Minibinder mutations against Ochrophyta isopentenyl-diphosphate Delta-isomerase

The binder covers a surface of Ochrophyta isopentenyl-diphosphate Delta-isomerase that runs from an acidic, methionine-rich N-terminal helix, across a patch of aromatic and aliphatic side chains, to loops bearing more acidic residues. It is a 66-residue minibinder that meets this surface with two helices.

Target sequence: MTQEDMMMKDMLIRTGNDDSIVGPASKFEAHTFSDETPRGAVHRAFSVFLFNSNNEMLITKRASTKITFPNVWTNACCSHPLYSQTPEEVDQNSPQDIASRSGKIESSGAKHAAIRKLDHELGVVPGSVPHSSFRFLTRFHYWASDTVTYGAEAPWGEHEIDYILFSRQQGDVPLTLNPEEVGEVMWVDQAKLRSMFEEKDLLWSPWFQGIMKLKGWEFWDNLDAIIEGKSEGCKDTEIHYFDPPEEFFARYNK

Starting binder sequence: GELSAEEKARLLIRLKAPIVAFRNASDEFIRIAKKAGASEEDIKEASDSSNELIRAMSRIVRRLAR

A model of the two together, with the target as the first chain:
């Protein structure tokens, strides 16, 4: 299925700012930043942070042919749960839903979507990073115009309620890159990633920068506890908002 | 003839690919020019001009998407 077909046919979970479901939206509709909808439509997403047995994080460089945010480094996988998938990818996490479960957030749908997209983008077969290995940590609310690619009048961007999923594998995770999605991968420790953030020629996704700044380094420092199930992420009912990092985009916006 | 909403959306999606290709080509040109020793002033001028053209093309897409 082509990028154009996915943009028109994939039905995203459109939400309010509080993660209440308001209905489906096509990928095209949700990501279109127009004069009428300058921040597109808020929709549910997930971000996978994948670690190896040495506690190194997998980072990926998005393919140069991607329509949105090409050529940027980011976490392992960033995509969307969809309607009409088997297994089900729709979680119910309105304030009322969460209250009905004693303040616990559902994430099983996002984990199913993560398995599907790890396979599609990185060739990670479904059994290699199983559903039970994912730890849901929190939700972020962010938006970003793809001004790095399209300039100040960018017609495309992201506006998401983003579910954060961590997983650590004991063995190698064999990868077969889909060249339409991923151009390059690297396993990094914290020192290496900090060094790479200081390199002026590297581009970073705005969501990865925001997530790392707010909670990602803290989560990485506590990785053992998180993976062992000692984190209570499903009880973090706050949706943590951030604006796109201005200094990152300034390099192309004059 | 008049375009359906779907036909128009597909054309707008197709307009993204030329813009992305131009961004990629512009970035590659600048990378090579720097390696070849082009001055920072000439690089800035080329970069600014490329960004302005990309902004203009993107504005067309943005207005058509209204």
């Amino acid at each position: 299925m082509t990028q154009e077909d996915m943009m028109m046919k994939d039905m995203l979970i459109r939400t309010g700012n509080d993660d209440s479901i308001v209905g489906p939206a096509s990928k095209f509709e949700a990501h279109t930043f127009s004069d009428e909808t300058p921040r597109g439509a808020v929709h549910r997403a997930f971000s996978v942070f994948l670690f190896n047995s040495n506690n190194e994080m997998l980072i990926t460089k998005r393919a140069s042919t991607k329509i949105t945010f090409p050529n940027v480094w980011t976490n392992a996988c960033c995509s969307h749960p969809l309607y009409s998938q088997t297994p089900e990818e729709v979680d119910q996490n309105s304030p009322q839903d969460i209250a009905s479960r004693s303040g616990k957030i559902e994430s099983s749908g996002a984990k199913h979507a993560a398995i599907r997209k790890l396979d599609h983008e990185l060739g990670v077969v479904p059994g290699s990073v199983p559903h039970s290995s994912f730890r849901f940590l929190t939700r972020f609310h962010y938006w970003a115009s793809d001004t790095v690619t399209y300039g100040a009048e960018a017609p495309w961007g992201e506006h998401e309620i983003d579910y954060i999923l961590f997983s650590r594998q004991q063995g190698d995770v064999p990868l077969t890159l889909n060249p339409e999605e991923v151009g390059e991968v690297m396993w990094v420790d914290q020192a290496k990633l900090r060094s790479m953030f200081e390199e002026k020629d590297l581009l970073w996704s705005p969501w990865f920068q925001g997530i790392m700044k707010l909670k990602g380094w803290e989560f990485w420092d506590n990785l053992d506890a998180i993976i062992e199930g000692k984190s209570e992420g499903c009880k973090d009912t706050e949706i943590h908002y951030f604006d796109p990092p201005e200094e990152f985009f300034a390099r192309y916006n004059k | 003839g008049e375009l359906s909403a779907e036909e128009k959306a597909r054309l707008l999606i197709r307009l993204k690919a030329p813009i992305v290709a131009f961004r990629n080509a512009s970035d590659e040109f600048i990378r090579i020019a720097k390696k070849a020793g082009a001055s920072e002033e000439d690089i800035k001028e080329a970069s600014d001009s490329s960004n302005e053209l990309i902004r203009a093309m993107s504005r067309i897409v943005r207005r058509l998407a209204r």

All structures and effects on binding described here are computed, not measured.

1. Against the starting design, the R59->K mutant ties on predicted affinity. On binder helix 2, R59 forms salt bridges with target D35 and E153, whereas lysine only rests against E153. These bridges therefore seem to add little, and the starting design is kept.

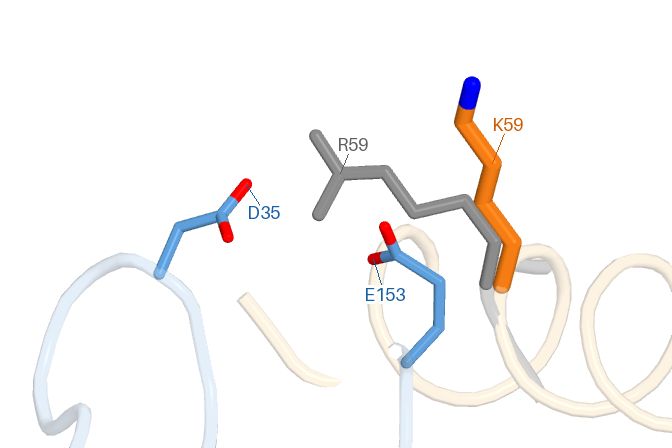
R59->K beside target D35 and E153, with the old side chain in gray, the new one in orange and target residues in blue. In every panel, a dashed line is a polar contact in that particular model; the discussion ignores those that don't recur across predictions.

2. Following L12->P, predicted binding is reduced. Either residue contacts target F28 from helix 1, but nearby binder A9 loses its hold on target M8 and F28, and the contacts of binder R62 rearrange. Proline lacks the backbone NH for a helical hydrogen bond, so it probably distorts this stretch. L12 stays.

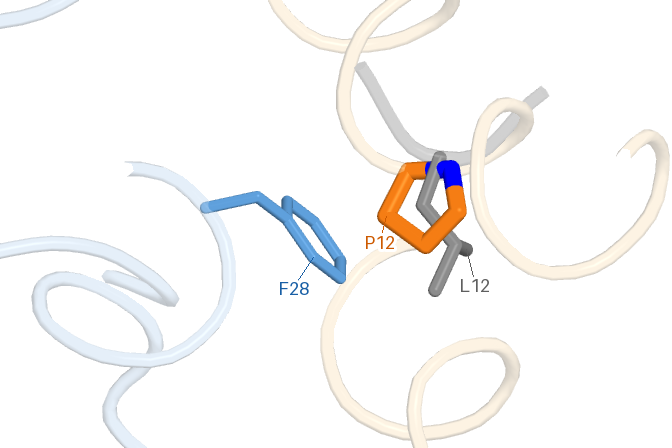
L12->P beside target F28.

3. Given R55->N, modelled binding rises. On helix 2, arginine lies against target A152 and E153. Asparagine keeps the E153 contact and hydrogen bonds to the A152 backbone, while binder R62 gains contact with target E153 and P155. A shorter polar side chain may simply fit better beside this loop. The mutation is carried forward.

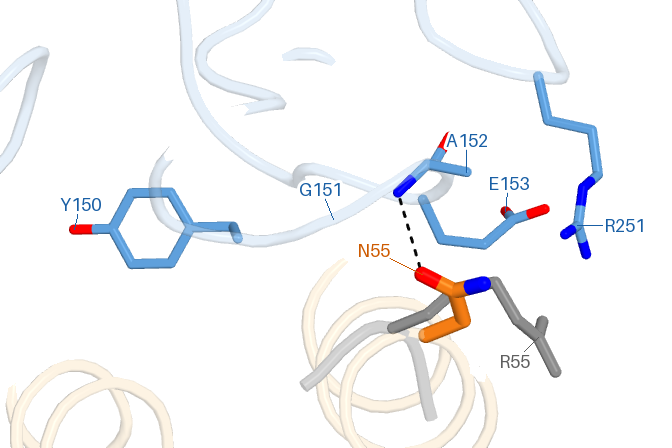
R55->N with target Y150, G151, A152 and E153.

4. Compared with the best design so far, L11->A/K16->L is predicted to bind better. Both sites are on helix 1, and position 11 has no lasting target contact in either form. K16 hydrogen bonds to the backbone of target S64, T65 and K66 while lying against I67, Y150 and W156. Leucine gives up those bonds but keeps the packing, and binder V20 gains contact with target I67. This hydrophobic patch plausibly prefers an uncharged neighbour, although this mutant alone cannot separate the two mutations. Both are carried forward.

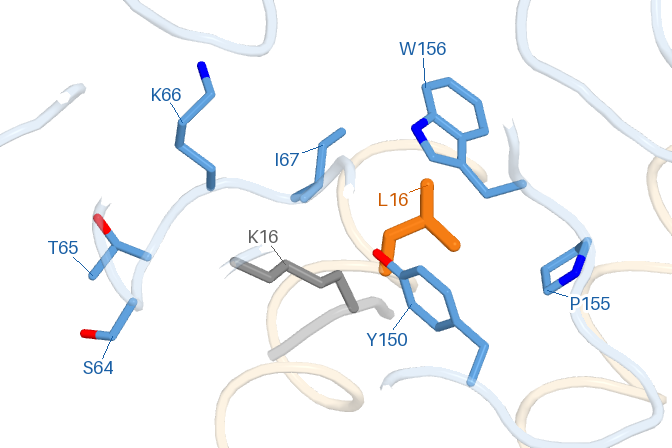
K16->L among target S64, T65, K66, I67, Y150 and W156.

5. If N51->D is introduced, the prediction for binding is no change. Asparagine and aspartate alike only graze target Y252 from helix 2, so the added charge appears to have little to act on. N51 is retained.

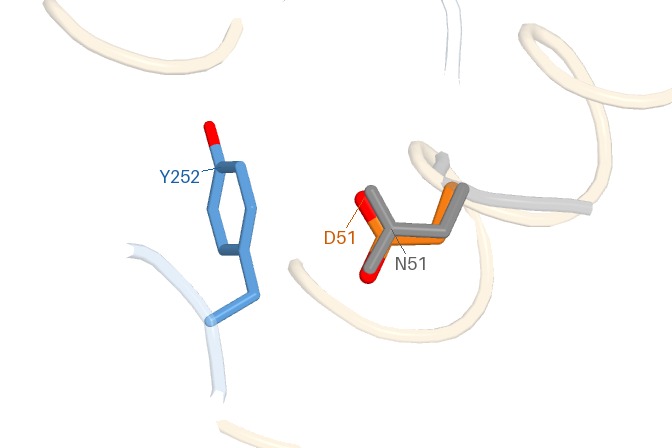
N51->D near target Y252.

6. The A17->K mutant matches the best design so far in computed affinity. Alanine on helix 1 just brushes target I67, and lysine adds only a glancing contact with target Q3. The longer side chain finds no firm partner, and the mutation is not kept.

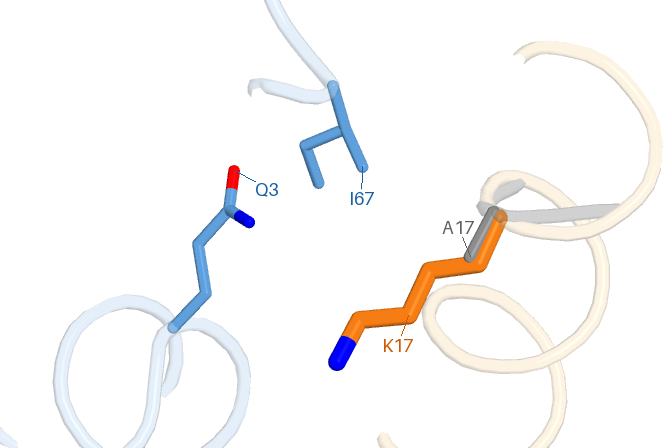
A17->K near target Q3 and I67.

7. After V20->I, predicted binding is unaltered. Valine on helix 1 sits against target I67, P70 and Y150. Isoleucine keeps I67 and Y150 but loses P70, while binder R62 picks up target Y252. Either branched hydrophobic residue seems adequate here, and V20 stays.

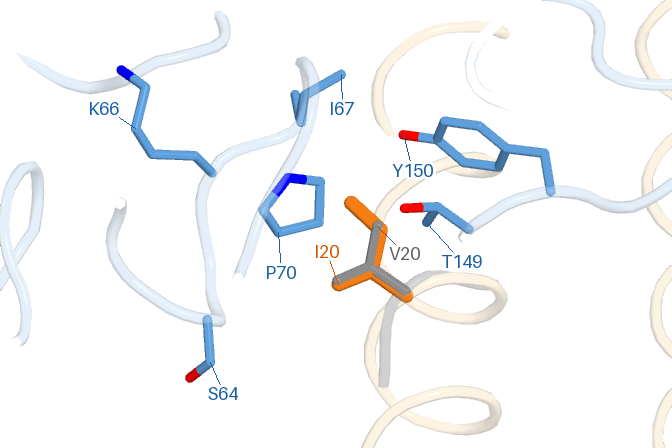
V20->I with target I67, P70, Y150 and their neighbours.

8. With A9->L, modelled binding stays level. Both residues contact target M8 and F28 from helix 1, so the extra bulk reaches no new partner. Contacts gained elsewhere, between binder N55 and target E153 and between binder R62 and target Y252, bring no evident benefit. A9 is retained.

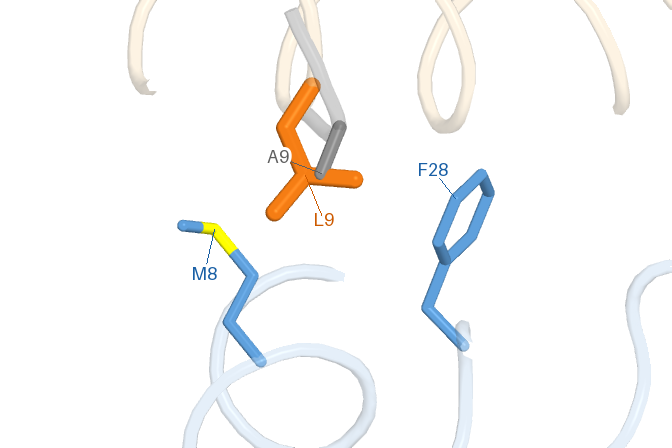
A9->L beside target M8 and F28.

9. Set against the best design so far, L16->A is predicted to be equivalent. Alanine still touches target I67 and W156 but no longer reaches Y150. Binder V20 loses target I67, and binder V61 gains target W156. Leucine's bulk thus looks dispensable, which suggests that any earlier gain at this position comes more from removing lysine. L16 stays.

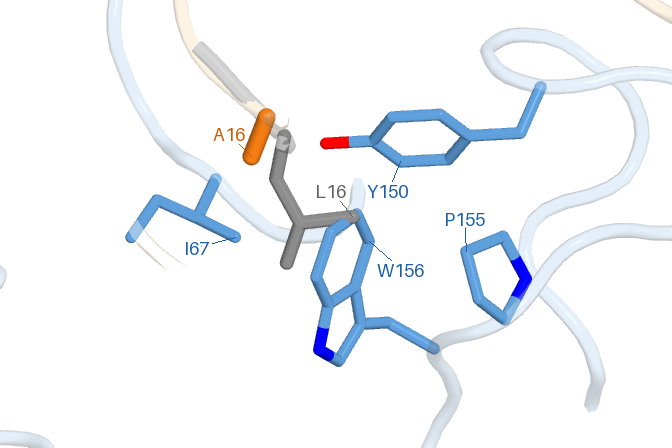
L16->A with target I67, Y150, P155 and W156.

10. When P18->L is introduced, the computed verdict is improved binding. Neither residue makes a stable contact with the target, but binder R23 now lies against target T149 and binder R62 against target Y252. Replacing a proline within helix 1 may regularize the helix and seat the interface better, an inference that the contacts alone cannot establish. The mutation is carried forward.

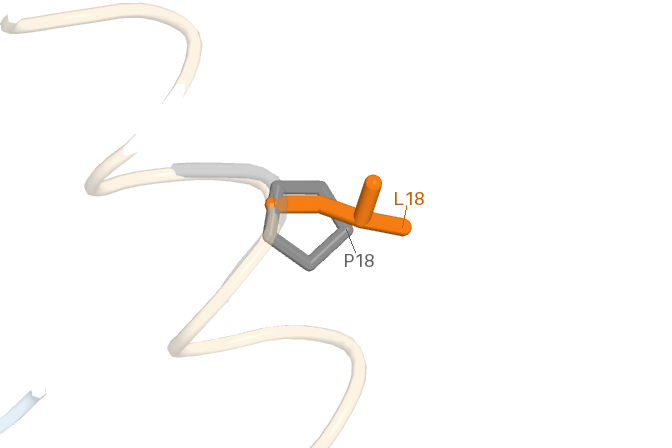
P18->L, with no target residue close enough to be drawn.

11. Against the best design so far, the N55->Y/R62->H mutant loses on predicted affinity. Both sites are on helix 2. Tyrosine lies against target A152 and E153 but lacks asparagine's G151 contact and its hydrogen bond to the A152 backbone. Histidine keeps target Y252 and adds S34, but forfeits arginine's salt bridge with D35. Bulk at position 55, the lost charge pair or both could be responsible. Neither mutation is kept.

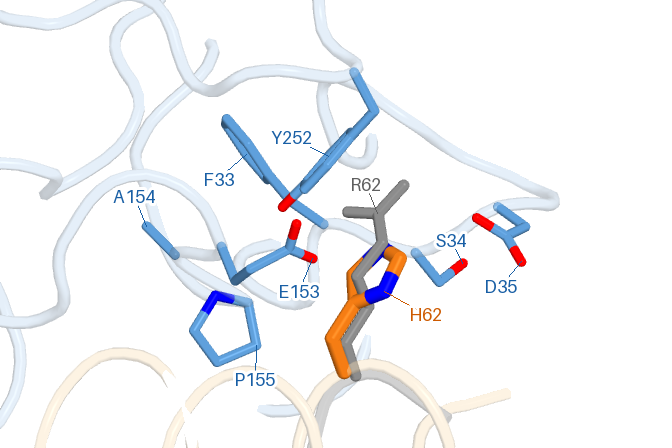
R62->H with target S34, D35, Y252 and surrounding residues.

12. Following A11->L, modelled binding is unchanged. This restores the starting residue on helix 1, and neither side chain engages the target consistently. The tie points to K16->L as the likely source of the gain in mutant 4. A11 remains.

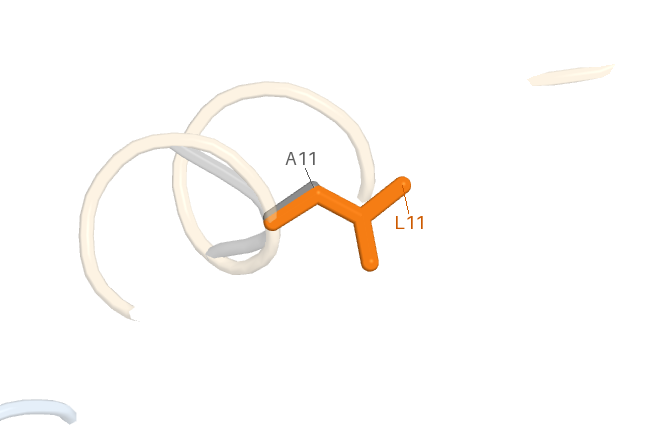
A11->L, with no target residue near enough to show.

13. Given N55->T/R59->K, predicted binding holds level. On helix 2, threonine keeps contact with target E153 but loses G151 and the hydrogen bond to A152, while lysine touches E153 just as arginine does. Binder R23 also stops packing against target T149. The A152 hydrogen bond therefore appears not to be essential, at least in this pairing. Neither mutation is adopted.

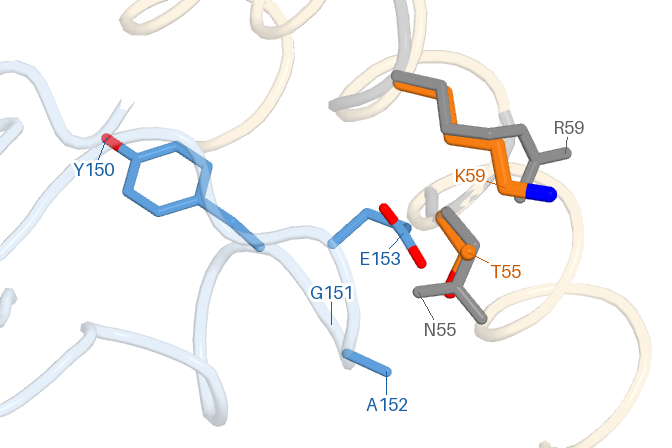
N55->T/R59->K beside target Y150, G151, A152 and E153.

14. Relative to the best design so far, N55->D is equivalent in computed binding. Aspartate preserves the hydrogen bond to the target A152 backbone but loses the packing against G151 and E153, and binder R23 again ceases to rest on target T149. The site seems to accept several short polar residues, even an acidic one near E153. N55 stays.

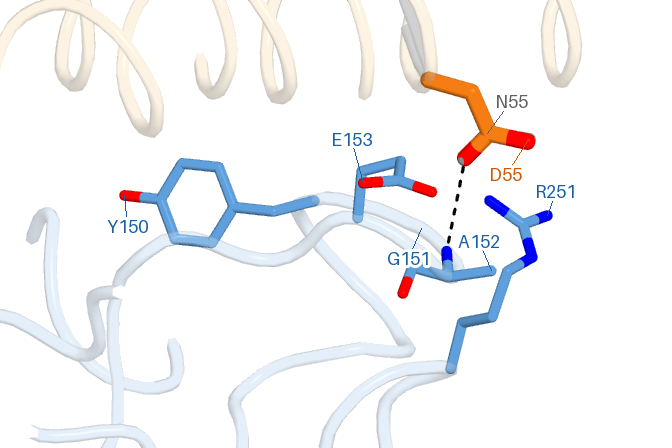
N55->D with target G151, A152, E153 and their neighbours.

15. If A5->P/I32->L is introduced, no change in binding is expected. Neither helix 1 position holds a target contact before or after, although binder R62 gains contact with target P155. Proline is probably tolerated because position 5 lies at the start of the helix, where its missing NH matters little. These mutations are not kept.

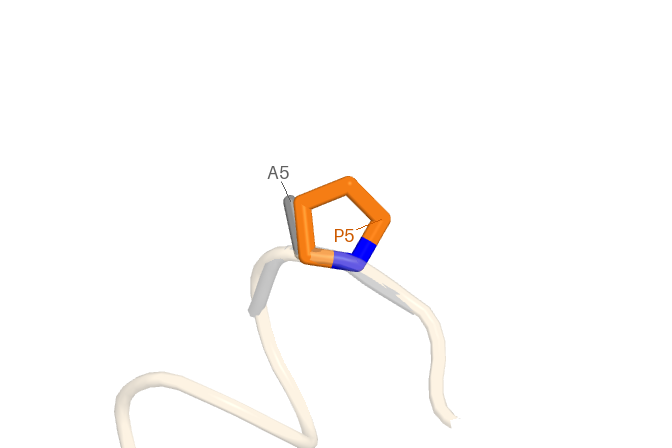
A5->P, with no target residue within drawing range.

The best design overall is mutant 10, which carries L11->A/K16->L/P18->L/R55->N and is predicted to bind far better than the starting design. Its interface is modelled with confidence.

Final binder sequence: GELSAEEKARALIRLLALIVAFRNASDEFIRIAKKAGASEEDIKEASDSSNELINAMSRIVRRLAR

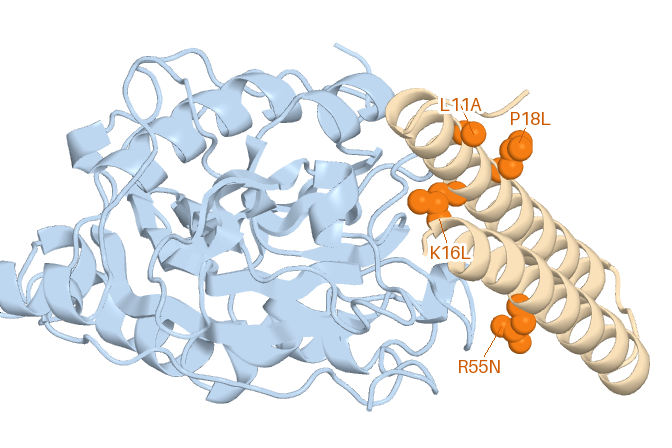
The whole final complex, with the target in pale blue, the binder in pale orange and side chains that differ from the start as orange spheres.

The predictions favor a binder with hydrophobic side chains over two target patches. Binder A9, L12 and I13 cover the patch formed by target M7, M8 and F28. Binder L16, I19, V20, I54 and V61 cover target I67, P70, Y150, P155 and W156. Position 16 appears to do better with a nonpolar residue, leucine or alanine, than with lysine, while added bulk at 9 or 20 brings no predicted gain.

Around these patches, the favored model pairs binder R10 with target E4 and D5, binder R14 with target E4, and binder R62 with target D35. Binder R23, N24 and S58 hydrogen bond to the target backbone. None of these residues is mutated alone, so their individual worth is uncertain. Beside the target loop at A152, the predictions favor a short polar residue at binder position 55, with asparagine, aspartate and probably threonine all serving. Position 59 accepts arginine or lysine.

The predictions also favor keeping proline out of the body of helix 1, whether at a contact site such as 12 or away from the target at 18, and avoiding tyrosine at 55 combined with histidine at 62. The substitutions tried at peripheral binder positions 5, 11, 17, 32 and 51 make little apparent difference to predicted binding.